# Design review: a minibinder against a bacterial DUF5678 domain-containing protein

Target sequence: MTAEERVRILREAKPNSWVAFSGDESKVLAYGETYSDAIKAAEKLGESDPVMVKVPDNWSSRVFNHSH

Starting binder: SYEELQEAEAAKLIRMYREKVKALRAILADIKASGGPSRAQLEKFTAFYIDLDFFIQRFGMKHGKKHPKVLASMRNTLAAILRSFLQ

The predicted pose of the binder on its target:
């Protein structure tokens, strides 16, 4: 999974929800409205140390904070 | 030991961080050499920048308390890359 694919997954996900990736960042394991929902689903799939990311609700602040 | 496992994970994450920095710097170098960015180059830089930013946050959450100077160095490196891109 490339950096572009990971970012695309986050851009397409529901704002303020959570995405769980595998520990090596190679695949998406689960989505959840809460941290608890996403991590529990990832753990059910056998991932003991998922990468948990909260989906931003405003992507321009992440890219353009330093462009002021 | 537990502490040894934590330090091994931190070292692994630092190696992954360095690979992500190398990739992002390579994109920036291509942009500078071409007089860009083209739209495709901008989209690629933005994706790799965001991916590295999330990675640094992950390192900070897991290892930032025991490795505050490493975390600061990661943040400073990302900021410097962005400044160079904007110039």

All structures and binding effects described here were predicted computationally, and none was measured.

## Binder helix 3 and the middle of helix 2

The first candidate put glycine in place of the binder's Leu86, a helix 3 residue that only grazed target His66. According to the prediction, it bound about as well as the starting design, which remained the current lead. Glycine made no steady contact with the target, so the leucine's light touch probably contributed little.

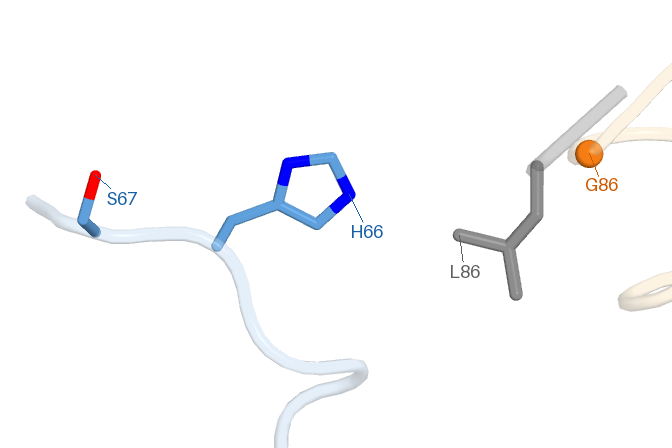
Glycine in place of Leu86 near target His66 and Ser67, with the old side chain gray, the new one orange and target residues blue. In every panel, a dashed line is a polar contact in that particular model; a bond that most other predictions lack is treated as absent in the text.

Next came valine in place of Asp51, which sat in binder helix 2 against target Ala3, formed a salt bridge with Arg6 and lay near the like charge of Glu25. With valine swapped in, predicted binding ended up far weaker, and the change was dropped. The binder could not be placed reliably on the target, plausibly because valine offered Arg6 no charged partner.

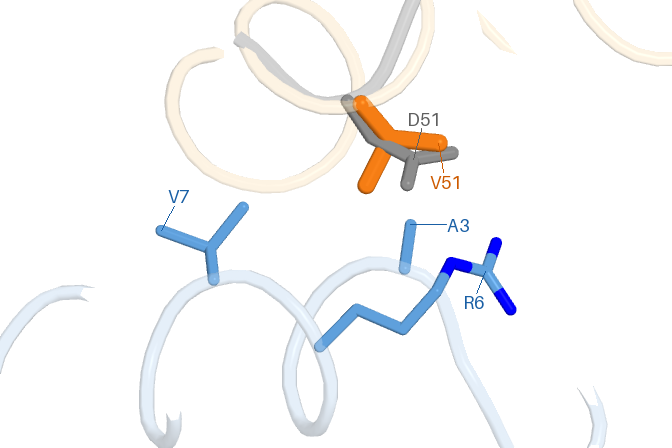
Valine in place of Asp51, laid onto the earlier design's pose, with target Ala3, Arg6 and Val7.

Tyrosine in place of Phe48 altered a binder ring that rested against target Ala3 and Glu4. Once it was introduced, the modelled interaction strengthened, and this candidate became the current lead. Tyrosine touched the same residues, so the contacts did not explain the gain, although a hydroxyl may suit the polar surroundings of Glu4.

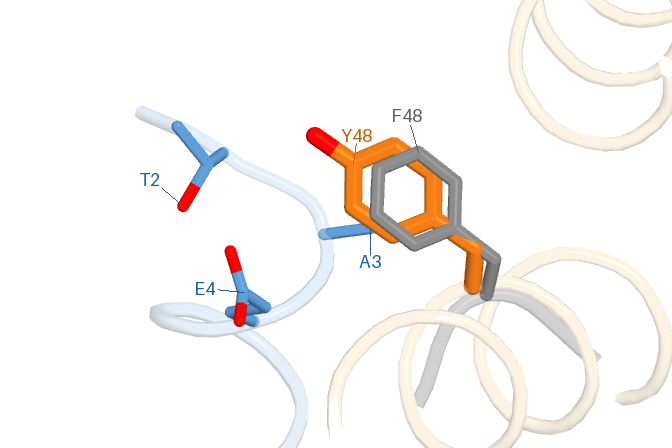
Tyrosine in place of Phe48, with target Thr2, Ala3 and Glu4.

Proline was then tried in place of Asp51, still the partner of target Ala3 and Arg6. When introduced into the current lead, it severely impaired predicted binding and was not kept. No dependable binding arrangement emerged. Proline cannot form the salt bridge, and its lack of a backbone amide hydrogen may also have disturbed helix 2.

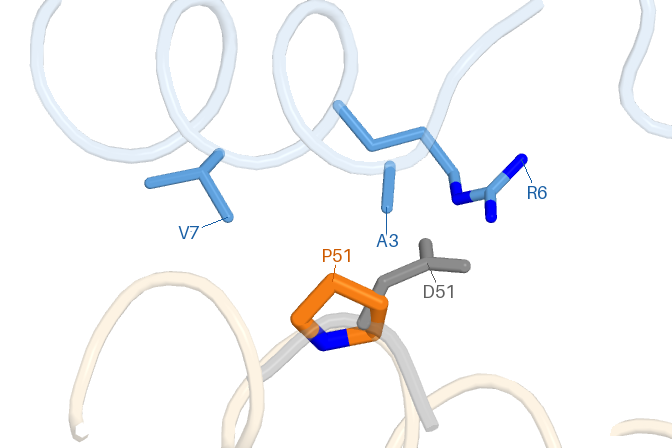
Proline in place of Asp51, with target Ala3, Arg6 and Val7.

Tyrosine in place of Phe55 added a hydroxyl to a binder ring lying against target Glu25. This candidate was predicted to bind far worse than the current lead and was set aside. The ring still met Glu25, but binder Arg58 lost its salt bridge to that residue. The hydroxyl may have crowded the site, though the contacts alone did not account for so large a loss.

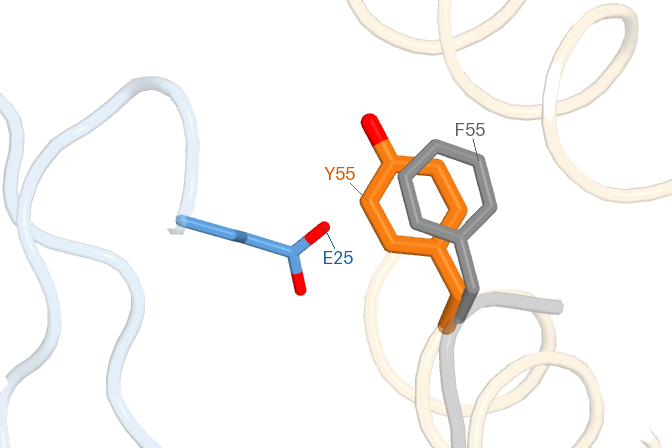
Tyrosine in place of Phe55, with target Glu25.

## Around target Phe64

Glutamine in place of Tyr49 replaced a helix 2 ring that brushed target Arg62 and Phe64. After the swap, computed binding was much like that of the current lead, which stayed. Glutamine lay against Phe64 and hydrogen-bonded to its backbone. That bond may only have repaid the cost of taking the polar groups out of water.

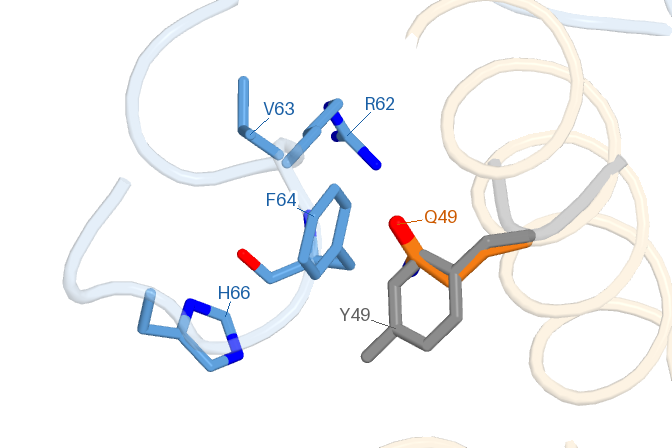
Glutamine in place of Tyr49, with target Arg62, Val63, Phe64 and His66.

One helical turn away, isoleucine went in place of Phe45, which leaned on target Phe64. With this change made, the predicted interaction persisted essentially unaltered, and phenylalanine was retained. Isoleucine kept the Phe64 contact, while binder Ile50 picked up target Arg62. A branched hydrocarbon apparently served about as well as a ring here.

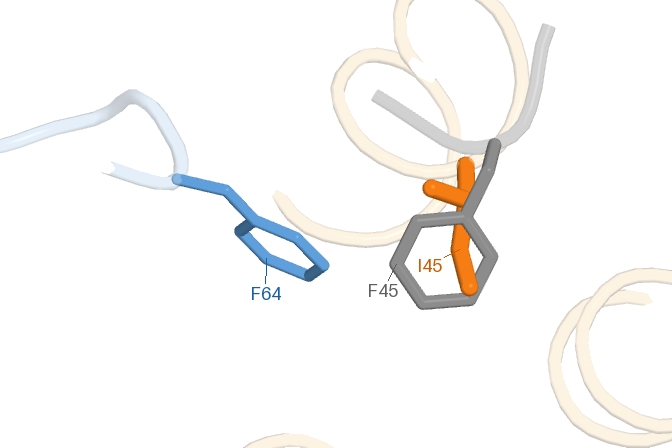
Isoleucine in place of Phe45, with target Phe64.

## The target's acidic loops and neighboring strand

Leucine in place of Lys62 changed a helix 2 residue that formed a salt bridge with target Asp49. In the model, it impaired binding, so lysine stayed. Leucine found no lasting contact, binder Lys44 came away from target Glu4, and binder Arg58 lost its bridge to target Glu25. Removing a positive charge beside an acidic loop was the likeliest cause.

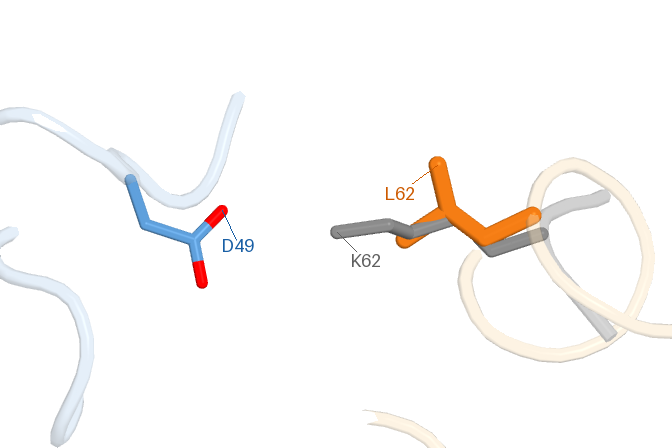
Leucine in place of Lys62, with target Asp49.

On binder helix 1, arginine went in place of Glu9, whose carboxylate lay close to target Asp49. According to the prediction, this candidate bound better, and it became the current lead, carrying Tyr48 with it. Arg9 rested against Asp49, formed a salt bridge with it and hydrogen-bonded to the backbone of target Ser48. Turning repulsion into attraction probably explained the gain, which came even though binder Arg58 lost its bridge to target Glu25.

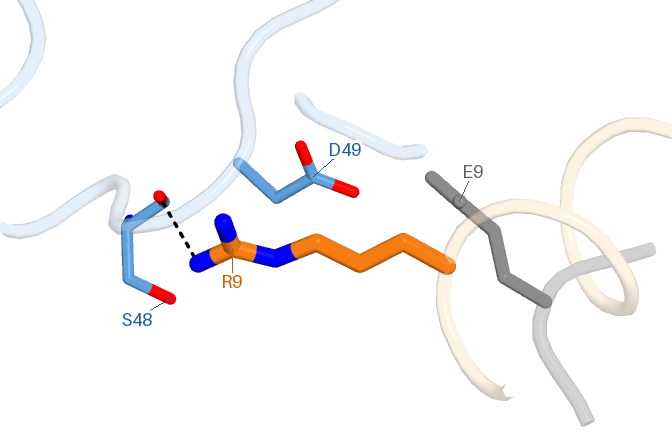
Arginine in place of Glu9, with target Ser48 and Asp49.

Glutamate in place of Lys12 reversed the charge of a helix 1 residue that skimmed target Gly23 and Asp24. The swap gave a weaker predicted binder and was discarded. Glu12 held no steady contact, while binder Arg9 traded its hydrogen bond to target Ser48 for bonds to the backbones of Gly23 and Asp49. An added negative charge was probably unwelcome near the target's Asp24 and Glu25.

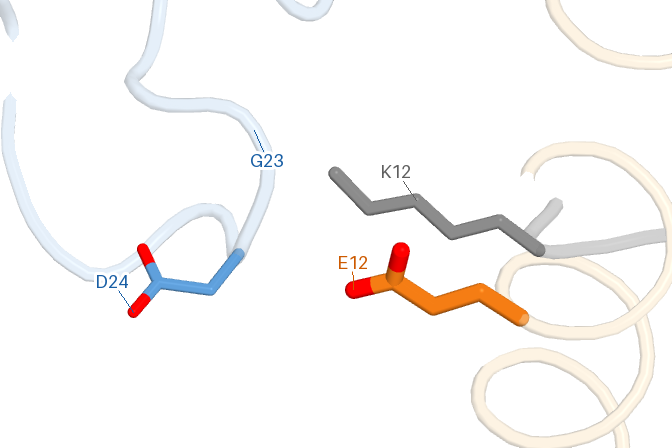
Glutamate in place of Lys12, with target Gly23 and Asp24.

Lysine in place of Arg58 preserved the charge of a helix 2 residue that now rested on target Met52. Once lysine was introduced, the computed interaction weakened, and the current lead stood. Lys58 hydrogen-bonded to the backbone of target Pro50 and touched Val51, but no longer met Met52. This suggested that fit against the target's strand mattered more than positive charge alone.

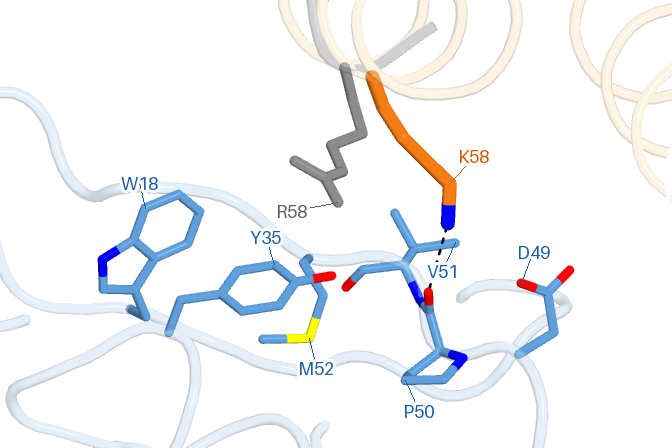
Lysine in place of Arg58, with target residues including Pro50, Val51 and Met52.

## The target's first helix and adjoining hydrophobic surface

Tyrosine in place of Asp51 put a ring where the binder touched target Ala3 and paired with Arg6, close to Glu25. When introduced, it greatly impaired predicted binding and was rejected. As with valine and proline, the binder's position became uncertain. These dissimilar replacements all lacked a carboxylate, suggesting that the bridge to Arg6 outweighed any repulsion from Glu25.

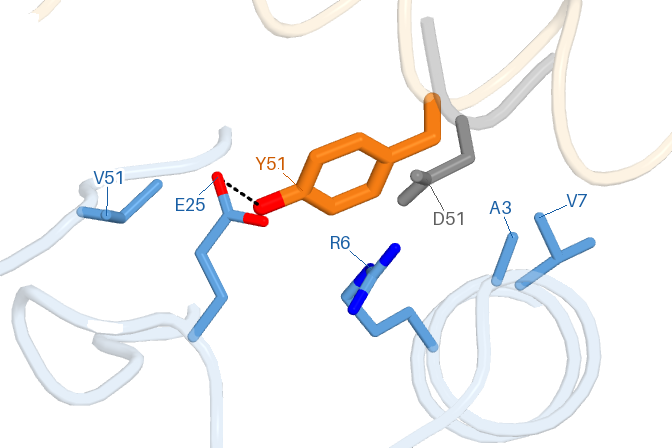
Tyrosine in place of Asp51, with target Ala3, Arg6, Val7, Glu25 and Val51.

Tryptophan in place of Phe54 enlarged a helix 2 ring nestled among target Leu10, Val53, Pro56, Trp59 and Arg62. The prediction put this candidate far below the current lead, and phenylalanine stayed. Tryptophan reached target Val7 but lost Val53 and Arg62. Binder Tyr49 left target Phe64, and binder Gln57 lost its hydrogen bond to target Arg62, while binder Leu82 and Leu86 settled on target His66. The larger ring probably fitted poorly and displaced its neighbors.

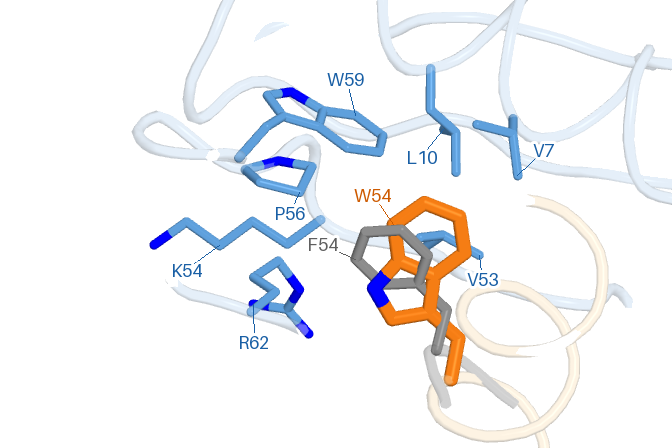
Tryptophan in place of Phe54, with target residues including Val7, Leu10, Val53, Pro56, Trp59 and Arg62.

## The flanks of the interface

Tyrosine went in place of Arg9, the binder residue that paired with target Asp49 and bonded to the Ser48 backbone. With tyrosine swapped in, expected binding ended up weaker, so arginine was kept. Tyr9 only grazed Asp49, and the lost polar contacts were the likely cause. Binder Phe54 and Phe55 also left target Val53 and Glu25, respectively. The return of binder Arg58's bridge to Glu25 and of binder Ala47's contact with target Val7 did not compensate.

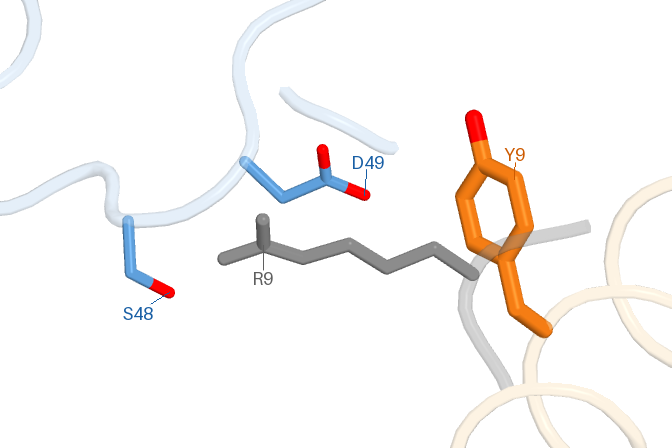
Tyrosine in place of Arg9, with target Ser48 and Asp49.

Histidine in place of Tyr48 set a smaller ring where the binder met target Ala3 and Glu4. Once it was in, the predicted interaction remained about the same, and tyrosine stayed. His48 kept the Ala3 contact and hydrogen-bonded to Glu4, consistent with a preference for a ring bearing a polar group.

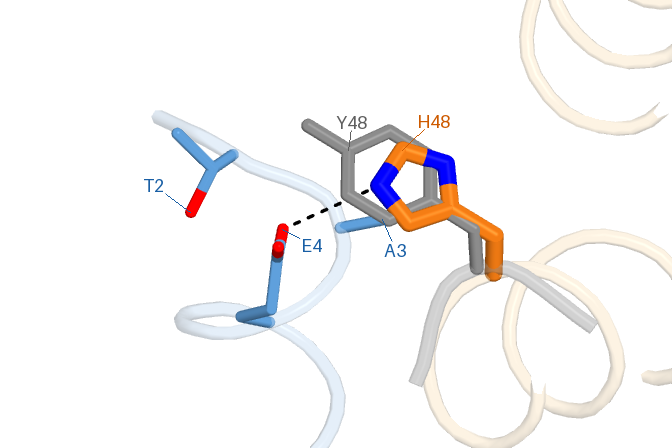
Histidine in place of Tyr48, with target Thr2, Ala3 and Glu4.

Asparagine in place of Phe45 substituted a small amide for the binder ring resting on target Phe64. Introduced into the current lead, it impaired computed binding and was dropped. Asn45 still touched Phe64, and binder Ala47 and Phe85 gained target Val7 and His66, respectively, but binder Gln57 lost its hydrogen bond to target Arg62. Since isoleucine had been tolerated, this position probably needed hydrophobic bulk.

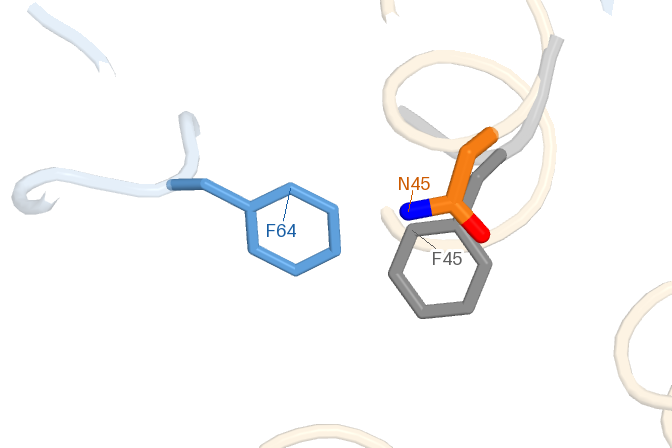
Asparagine in place of Phe45, with target Phe64.

## The target's Met52 strand and C-terminal loop

Histidine went in place of Arg58, the binder residue lying against target Met52. According to the prediction, this candidate bound far better, and it became the current lead. His58 lay against both Val51 and Met52 and hydrogen-bonded to the Met52 backbone. Binder Phe55 gained target Val51, and binder Met61 reached target Trp18 and Tyr35, although binder Lys62 lost its bridge to target Asp49. The compact ring probably let helix 2 settle against the strand more snugly than the long arginine or lysine had.

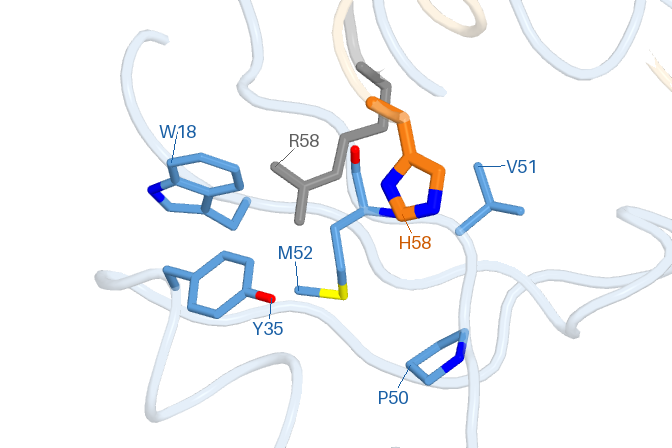
Histidine in place of Arg58, with target Trp18, Tyr35, Pro50, Val51 and Met52.

Valine in place of Leu82 shortened a binder helix 3 side chain that touched target Phe64. The swap left predicted binding much like that of the current lead, which kept its leucine. Valine still reached Phe64, so the exact size of this hydrophobic residue seemed to matter little.

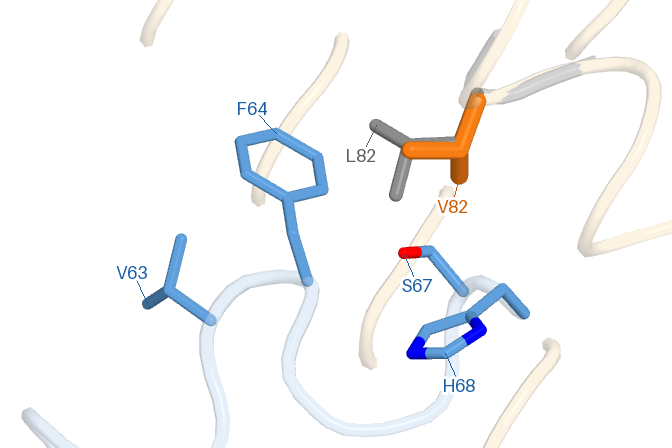
Valine in place of Leu82, with target Val63, Phe64, Ser67 and His68.

## The interface as a whole

The best design carried arginine in place of Glu9, tyrosine in place of Phe48 and histidine in place of Arg58. It was predicted to bind far better than the start, and its interface was modelled with confidence.

Best design: SYEELQEARAAKLIRMYREKVKALRAILADIKASGGPSRAQLEKFTAYYIDLDFFIQHFGMKHGKKHPKVLASMRNTLAAILRSFLQ

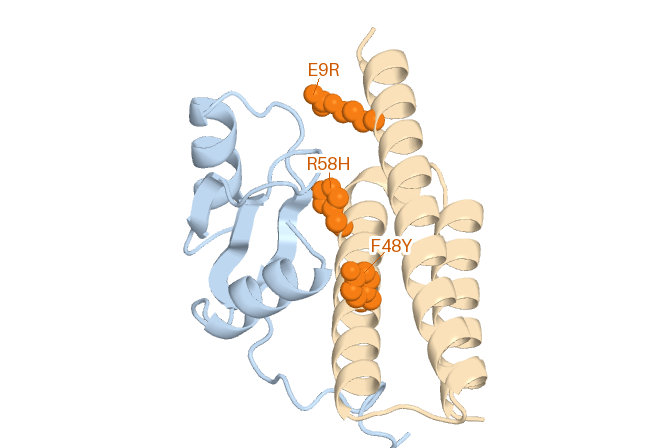
The whole final complex, with the target pale blue, the binder pale orange and side chains that differ from the start as orange spheres.

The predictions favored an interface carried by binder helix 2, with Asp51 paired with target Arg6, Phe54 seated among target Leu10, Val53, Pro56 and Trp59, and Phe55 against target Glu25 and Val51. At binder position 58 they preferred histidine, a compact ring that both covered the target's strand and bonded to its backbone. They also favored tyrosine or histidine at binder position 48, a sizeable hydrophobic residue at 45, and positive charges at 9 and 12 facing the target's acidic loops. Lysine was preferred to leucine at 62, though that comparison preceded its switch from target Asp49 to a hydrogen bond with Tyr35. Binder positions 49, 82 and 86 each tolerated the change tried.

The predictions argued most strongly against replacing the binder's Asp51, enlarging Phe54 to tryptophan or adding a hydroxyl to Phe55. They also disfavored a small polar residue opposite target Phe64 and acidic residues opposite target Asp24 or Asp49.